# Side-chain replacements in a nanobody against a bacterial acyl carrier protein

The target is a bacterial acyl carrier protein: MPHNPGQIFELLVQHTREVIPELEAHEFIPADSLKALGANSMDRADIIMMTMSAISLRCALIDLARAGNMGELAALMHEKLAHA

The starting nanobody, numbered sequentially along its chain: EVQLVESGGGLVQPGGSLRLSCAASRFTFSNVLMYWVRQAPGKGLEWVSEIRRRVGLKGYPDSVKGRFTISRDNAKNTLYLQMNSLRPEDTAVYYCAAKVAAIDDDGKVTQENYRGQGTLVTVSS

The predicted pose of the binder on its target:
């Protein structure tokens, strides 16, 4: 697998900074949630879709929506890649 | 109802340039993903360019990178595609499209996709 959960987390961070430039200096940890960081409902969809594209993951957005923080999201995306 | 209307297509010689426009109505233009797709004769839809809503990040596949430029004018609610160094394989119907996707606080997902009726670009001698 070309992307492990840590690499996916870093991509989530990268795309979060791109969508919400105000977070450029924020120190991201796995426990961060996009909602708590100020991502609105469309920002959350954007960040996830950008990351899915970056790792060539094709799954329904609803399958990823249950993740409660960025670390769980990265792990879930990794899991979906393994079963793609 | 959301409307996307493309214009600017036509016949152009190889090596030429063309600028497509897409007028958008009935939604907040700056808050959506806008993109162009094309359909060559006998082929499926191919993604050509995108521009992300808040920060204006742009994307292109290798087939058009360096030749095509997407842009938008939020005051005019208009999306543009500048196409330079056109080739016969760029011949297609070009569609303007928008994707509105959201994940609410409860994890509920909404996705809406819009596409115009297209404008024909023909690249031929």
């Amino acid at each position: 697998m070309p992307h492990n959960p840590g690499q996916i987390f870093e991509l989530l961070v990268q795309h979060t900074r791109e969508v919400i430039p105000e977070l450029e200096a924020h120190e991201f940890i796995p426990a961060d949630s996009l909602k708590a960081l100020g991502a609105n409902s469309m920002d959350r969809a954007d960040i996830i879709m950008m990351t899915m594209s970056a790792i060539s993951l094709r799954c329904a957005l609803i399958d990823l929506a249950r993740a409660g923080n960025m670390g769980e999201l990265a792990a879930l995306m990794h899991e979906k890649l393994a079963h793609a | 109802e959301v409307q996307l209307v493309e214009s600017g297509g036509g016949l152009v010689q190889p090596g030429g340039s063309l600028r497509l426009s897409c007028a958008a109505s009935r939604f907040t233009f700056s808050n959506v993903l806008m993109y162009w797709v094309r359909q060559a004769p006998g082929k499926g839809l191919e993604w050509v360019s995108e521009i992300r809503r808040r920060v204006g990040l742009k994307g292109y596949p290798d087939s058009v990178k360096g030749r095509f430029t997407i842009s938008r004018d939020n005051a005019k609610n208009t999306l543009y595609l500048q196409m330079n160094s056109l080739r016969p394989e760029d011949t297609a119907v070009y569609y303007c499209a928008a994707k509105v996707a959201a994940i609410d606080d409860d994890g509920k997902v909404t996705q809406e996709n819009y596409r115009g009726q297209g404008t024909l670009v023909t690249v031929s001698s």

Every structure and every change in binding described here is a computed prediction, not a measurement.

1. The first mutant carries I103Y, in the binder's CDR3 loop. Ile103 hydrogen-bonds through its backbone to target Ser41 and Arg44, and rests against Arg44, Ala45 and Leu61. When I103Y is modeled, the complex is greatly destabilized. No reliable binding pose emerges, perhaps because the long, polar-tipped ring suits this spot less well than compact isoleucine.

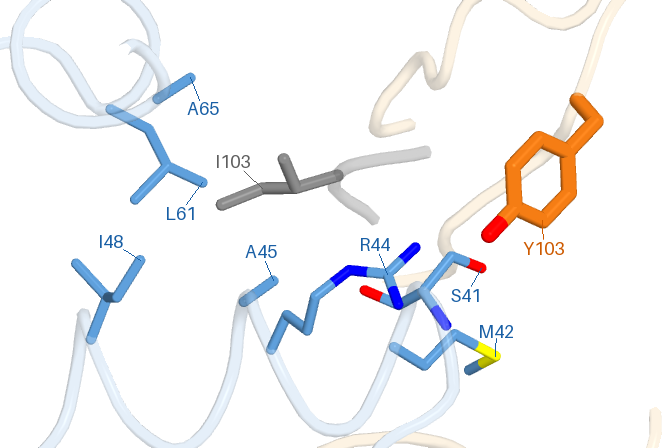
I103Y overlaid on the earlier pose, with the old side chain gray, the new one orange and target residues, including Arg44, Ala45 and Leu61, blue. Only one of the repeated predictions is pictured each time, with dashes for its possible hydrogen bonds; the discussion ignores those that don't recur across predictions.

2. A102L changes the neighboring CDR3 alanine, which touches target Ser41 and Met42. The predicted call on A102L: far worse than the start. The binder cannot be placed with confidence. Leucine's branched shape may fit poorly against this helix, though there are no contacts to confirm it.

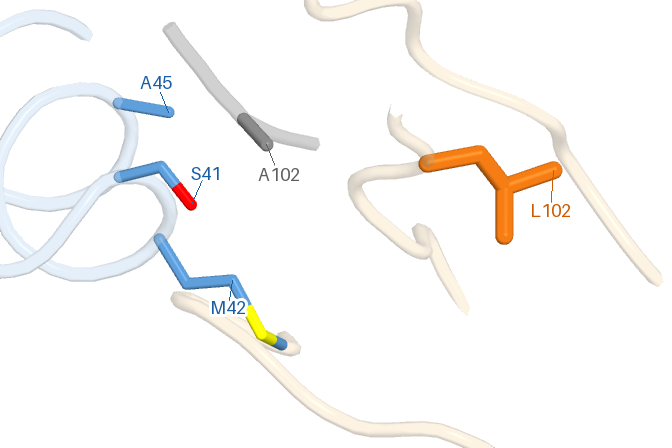
A102L overlaid on the earlier pose, beside target Ser41, Met42 and Ala45.

3. This mutant combines V55S, A102G and I103L. Val55, in CDR2, touches target Pro21, while the two CDR3 residues cover the patch around target Ser41, Met42 and Arg44. In summary, the trio is a large predicted setback. It yields no trustworthy pose, and the loss cannot be assigned to any one replacement.

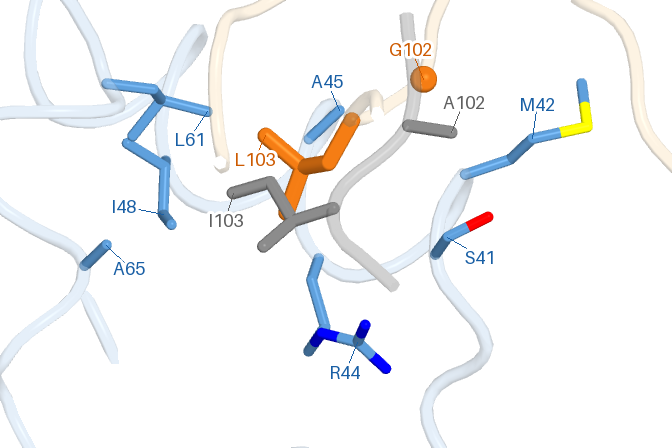
I103L and A102G near target Ser41, Met42, Arg44 and Leu61.

4. R53P replaces a CDR2 arginine that forms salt bridges with target Asp43 and Asp46, hydrogen-bonds to Asn40 and touches Met42. The model says R53P weakens the interface. The pose becomes uncertain. Proline cannot supply those charge pairs, which may matter in the context of the starting design.

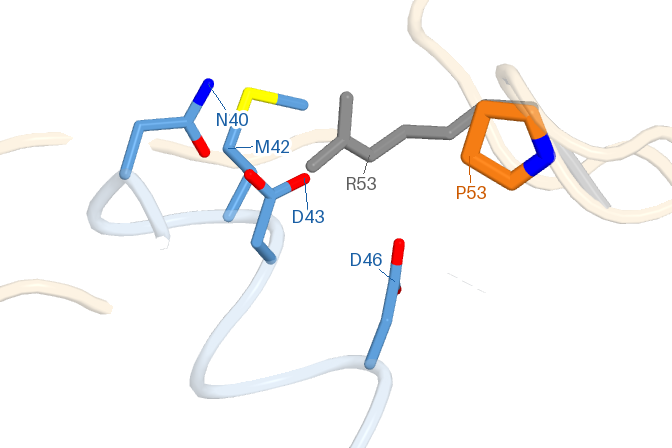
R53P overlaid on the earlier pose, facing target Asn40, Met42, Asp43 and Asp46.

5. R52F alters a CDR2 arginine that lies against target Met50. When R52F is modeled, the complex is stabilized, and this becomes the best design so far. Phe52 contacts target Met49, Met50 and Ser53. Binder Leu57 also reaches target Met50, and the backbone of binder Asp104 bonds to target Arg44, although binder Arg53 loses its bond to Asn40. An uncharged ring probably suits the greasy methionines better than arginine does.

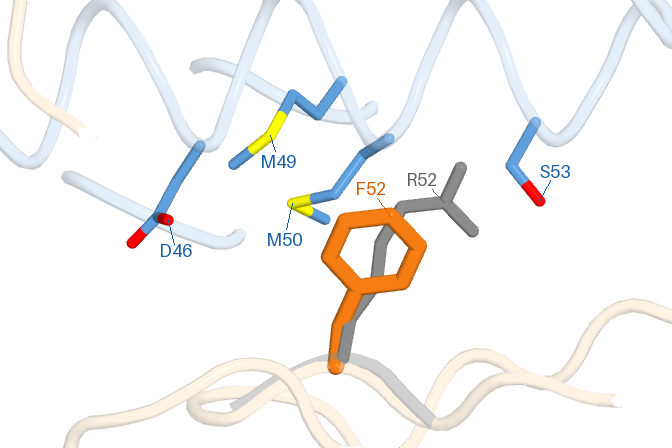
R52F, with the old binder overlaid on the new pose, near target Met49, Met50 and Ser53.

6. F52Y adds a hydroxyl to the ring that sits on target Met49, Met50 and Ser53. The predicted call on F52Y: worse. Tyr52 keeps both methionine contacts and hydrogen-bonds to the Met49 backbone, but leaves Ser53, and binder Arg54 loses its salt bridge to target Asp43. The new bond may not repay the cost of stripping water from the hydroxyl.

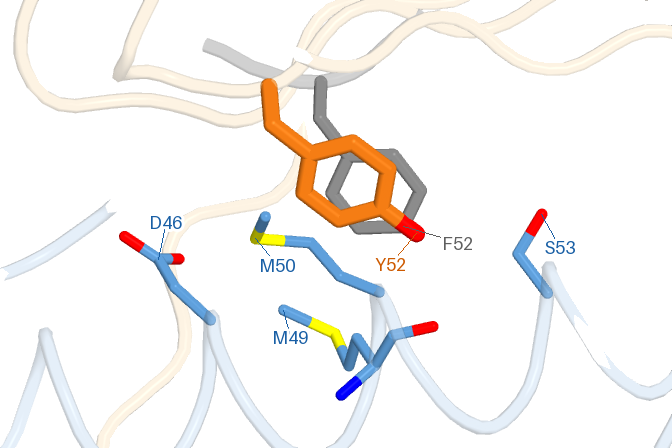
F52Y beside target Asp46, Met49, Met50 and Ser53.

7. F52E puts a carboxylate in place of the same ring, opposite the target's methionine pair. The summary for F52E is a large predicted setback. No dependable pose is found. A negative charge is probably unwelcome on a nonpolar patch, particularly with target Asp46 nearby.

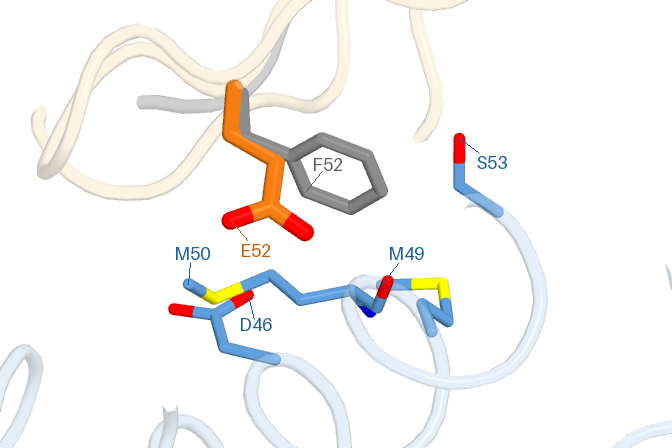
F52E overlaid on the earlier pose, near target Asp46, Met49 and Met50.

8. R53P is now paired with V100F in CDR3. Arg53 bridges to target Asp43 and Asp46, whereas Val100 only grazes target Met42. The model says the pair strengthens the interface, so both are carried forward with Phe52. Pro53 just brushes target Asp46, Phe100 has no consistent target partner, and binder Arg54 loses its bond to the backbone of target Val19. These contacts do not explain the gain. The contrast with mutant 4 could reflect Phe100, Phe52 or both.

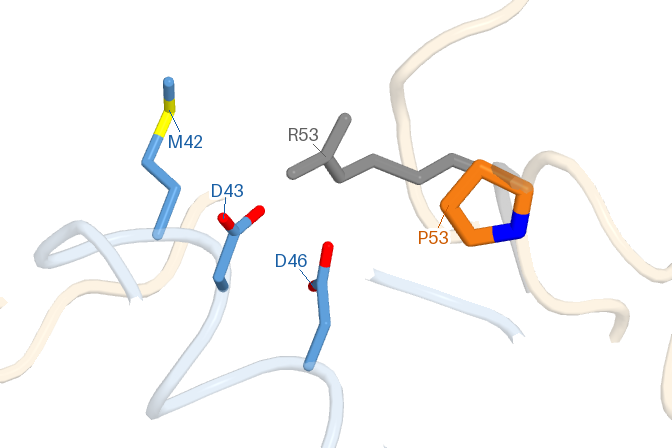
R53P with target Met42, Asp43 and Asp46.

9. K99Y replaces a CDR3 lysine that scarcely reaches target Met49. When K99Y is modeled, the complex is destabilized. Tyr99 does settle against Met49, but binder Gln111 loses contact with target Leu61. The ring may win its own contact at the expense of the surrounding loop.

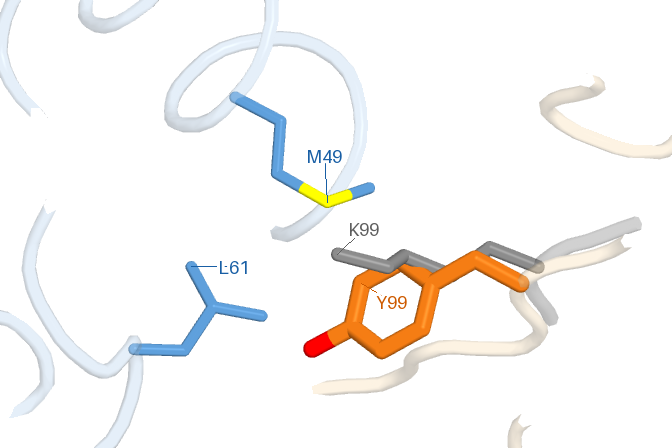
K99Y near target Met49 and Leu61.

10. V55K, A102Y and D105F come together. Val55 now touches target Glu18 and Met50, Ala102 touches target Ser41 and Met42, and Asp105 in CDR3 lies against target Lys35 and pairs with Arg44. The predicted call: better, making this the best design so far. Lys55 contacts Glu18 and Phe105 contacts Lys35, each adding a hydrogen bond from its backbone, while Tyr102 keeps alanine's partners. Binder Arg54 trades its bridge to target Asp43 for contact with Glu18. Lysine plausibly suits that acidic neighbor, but this mutant cannot apportion the credit.

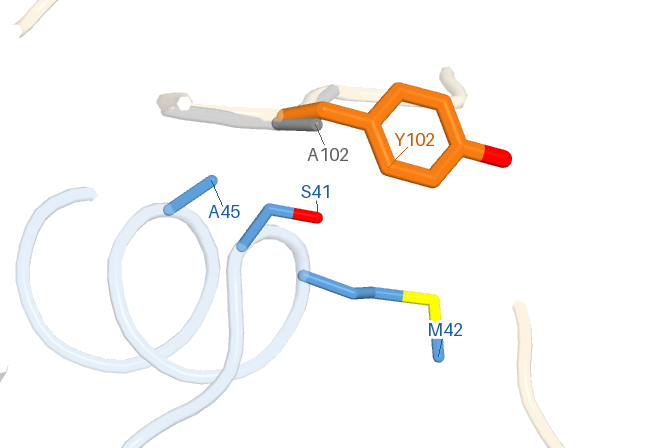
A102Y against target Ser41, Met42 and Ala45.

11. L33G removes a CDR1 side chain that leans on target Met49. In summary, L33G is a large predicted setback. The model cannot settle on a bound arrangement. Glycine probably leaves a gap beside the methionine and may also loosen the loop.

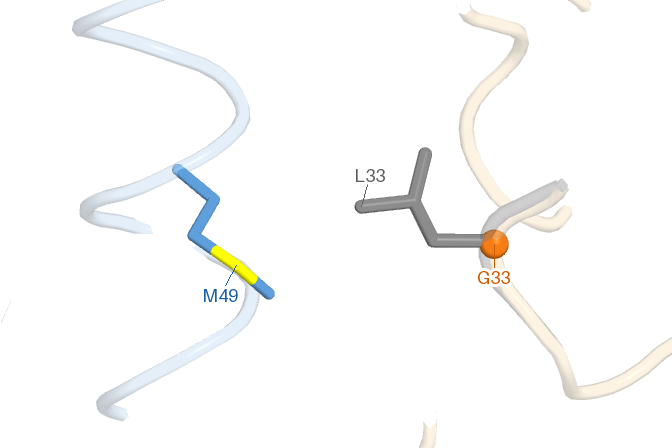
L33G overlaid on the earlier pose, next to target Met49.

12. V109L lengthens a CDR3 side chain that nestles against target Leu61 and Ile62. The model says V109L greatly weakens the interface. No convincing pose remains. Since both side chains are hydrophobic, the likely problem is leucine's extra length or different branching.

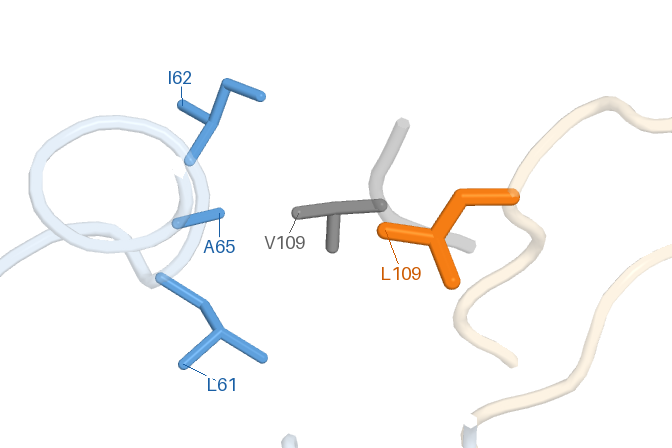
V109L overlaid on the earlier pose, by target Leu61, Ile62 and Ala65.

13. This mutant joins E50Y in CDR2 with Q111I in CDR3. Glu50 hydrogen-bonds to target Ser53 and forms a salt bridge with Arg58, while Gln111 touches target Leu61. When the pair is modeled, the complex is greatly destabilized. Its geometry is left unresolved. Losing the charge pair is a plausible cause, but Q111I may contribute.

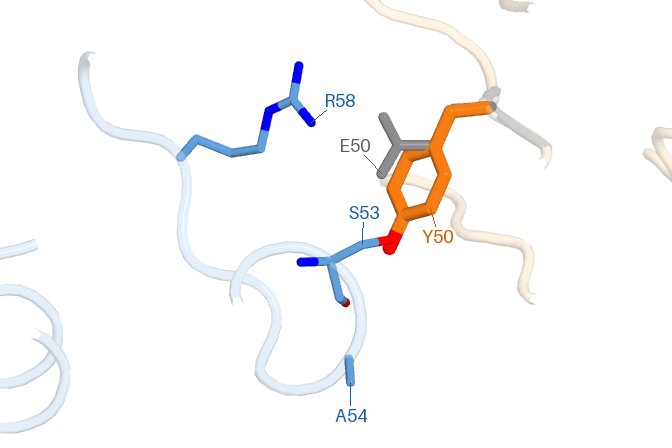
E50Y overlaid on the earlier pose, near target Ser53, Ala54 and Arg58.

14. I103Y is made in the best design so far, where Ile103 has its backbone bonds to target Ser41 and Arg44 and touches Arg44, Ala45, Leu61 and Ala65. The predicted call: far worse. Tyr103 keeps all of these, reaches target Ile48 and Leu64, and bonds to the backbones of Leu64 and Ala65. Its binder neighbors change, however: Tyr102 leaves Ser41, Phe105 loses its bond to target Lys35, and Asp104 swaps its backbone bond to Arg44 for a salt bridge. Fitting the larger ring seems to disturb the rest of the loop.

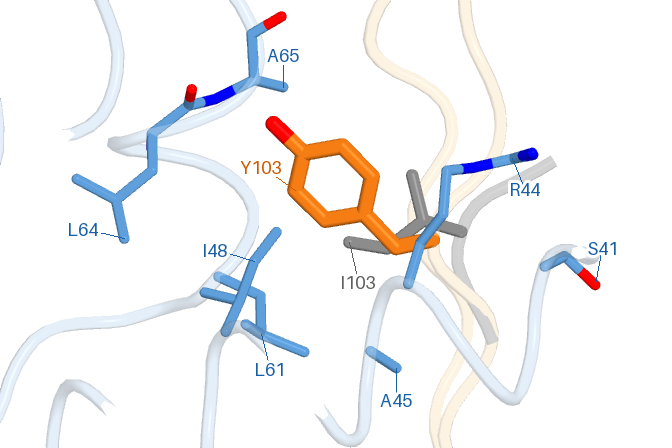
I103Y among target Arg44, Ile48, Leu61, Leu64 and Ala65.

15. E50W, K55N and F105Q are combined. Glu50 engages target Ser53 and Arg58, Lys55 meets target Glu18, and Phe105 meets target Lys35. The summary for these replacements is a large predicted setback. There is no credible pose to inspect. As in mutant 13, the glutamate facing Arg58 is gone, which is suggestive but does not isolate its role.

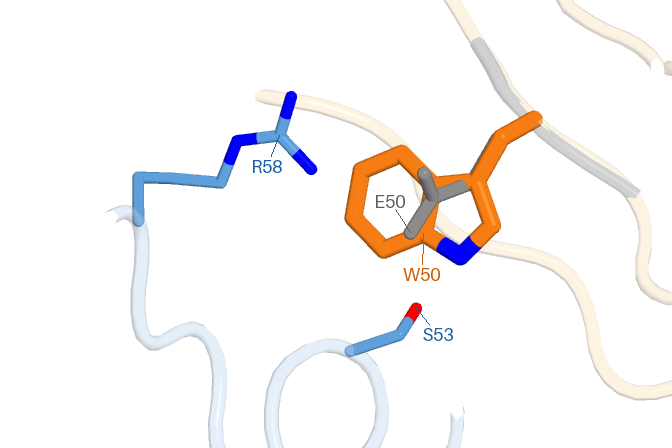
E50W overlaid on the earlier pose, beside target Ser53 and Arg58.

16. F105D returns aspartate to a position where phenylalanine touches target Lys35 and bonds to it through the backbone. The model says F105D strengthens the interface, and it is kept. Asp105 still touches Lys35 and regains the salt bridge to target Arg44, so an acid appears to suit this basic patch better. The gain in mutant 10 therefore probably comes from V55K, A102Y or both.

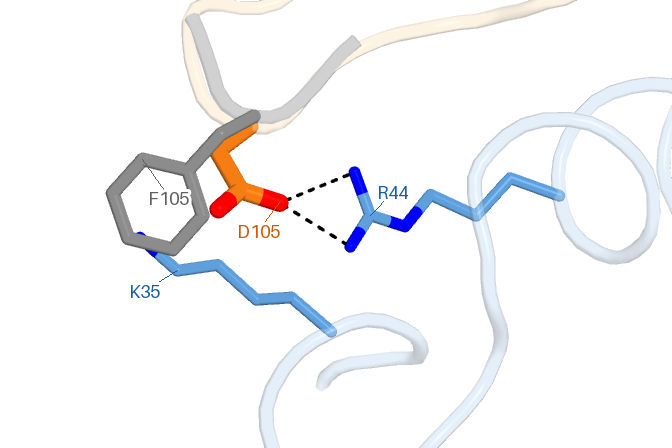
F105D with target Lys35 and Arg44.

17. F52Y is tried in this updated design, where Phe52 still covers target Met49, Met50 and Ser53. When it is modeled, the complex is greatly destabilized. Tyr52 retains those partners and adds a hydrogen bond to the Met49 backbone, so the contacts alone do not explain the drop. As in mutant 6, burying a hydroxyl may be costly.

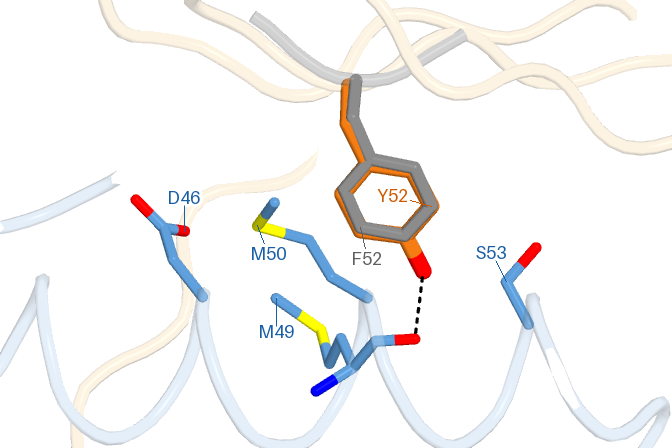
F52Y near target Asp46, Met49, Met50 and Ser53.

18. This mutant carries K55R, L57S and Y102E. In CDR2, Lys55 touches and bonds to target Glu18 and Leu57 rests on target Met50, while in CDR3 Tyr102 covers target Ser41 and Met42. The predicted call: worse. Arg55 touches Glu18 without the backbone bond, Ser57 only skims Glu18 and Met50, and Glu102 keeps tyrosine's partners while adding a hydrogen bond to Ser41. Binder Arg54 moves from target Glu18 to a salt bridge with Asp43. Reduced nonpolar contact may outweigh the polar gains, though the replacements cannot be separated.

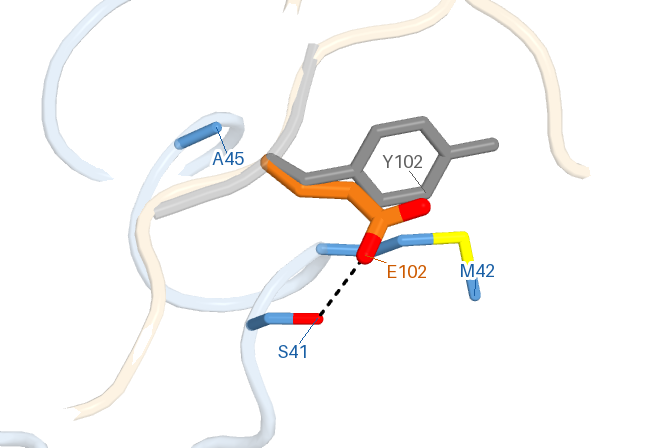
Y102E beside target Ser41, Met42 and Ala45.

19. K55S and Y102A shorten the side chains that meet, respectively, target Glu18 and target Ser41 and Met42. In summary, the pair is a predicted setback. Ser55 touches Glu18 without the backbone bond, Ala102 touches only Ser41, and binder Arg54 again leaves Glu18 for target Asp43. The lost bond and lost Met42 contact could each matter, which fits the reading of mutant 16.

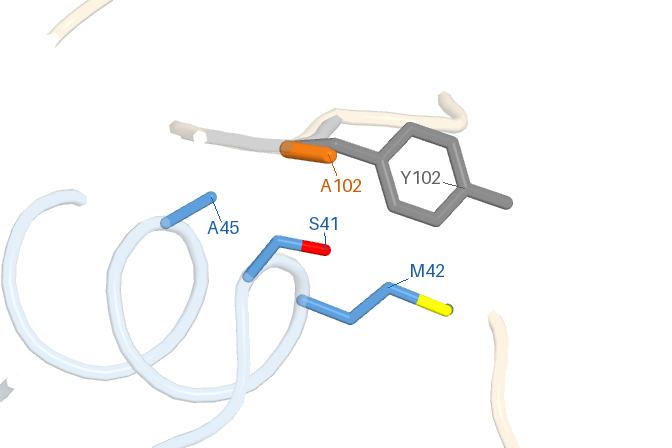
Y102A beside target Ser41, Met42 and Ala45.

The best design overall is mutant 16, which carries R52F, R53P, V55K, V100F and A102Y. It is predicted to bind far better than the start, and its interface is modeled with confidence.

Its sequence: EVQLVESGGGLVQPGGSLRLSCAASRFTFSNVLMYWVRQAPGKGLEWVSEIFPRKGLKGYPDSVKGRFTISRDNAKNTLYLQMNSLRPEDTAVYYCAAKFAYIDDDGKVTQENYRGQGTLVTVSS

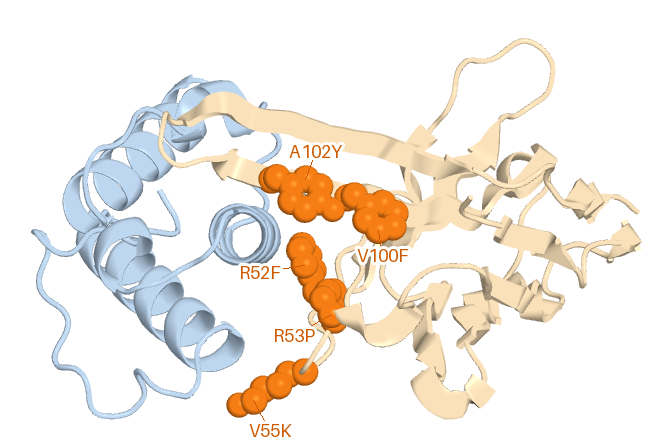
The whole final complex, with the target pale blue, the binder pale orange and side chains that differ from the start as orange spheres.

The predictions favor a binder that covers the target's Met49 and Met50 with nonpolar side chains. Phe52 is the clearest case, supported by Leu33, Leu57 and Ala101. Around target Leu61, they favor the compact, beta-branched Ile103 and Val109, with the backbone of Ile103 bonded to target Ser41 and Arg44.

Around these patches, the predictions favor complementary charges: binder Asp105 against target Arg44 and, less certainly, binder Glu50 against target Arg58. Binder Arg54 pairs with target Asp46 but is never varied. Lys55 by target Glu18 and Tyr102 over target Met42 are supported only as a pair. The same is true of binder Pro53 and Phe100, whose benefit remains unexplained.

In the binder, the predictions argue against a charge or hydroxyl at 52, glycine at 33, tyrosine at 99 or 103, and leucine at 102 or 109. Extra contacts alone are a poor guide, since tyrosine adds some at 52, 99 and 103, yet predicted binding weakens each time.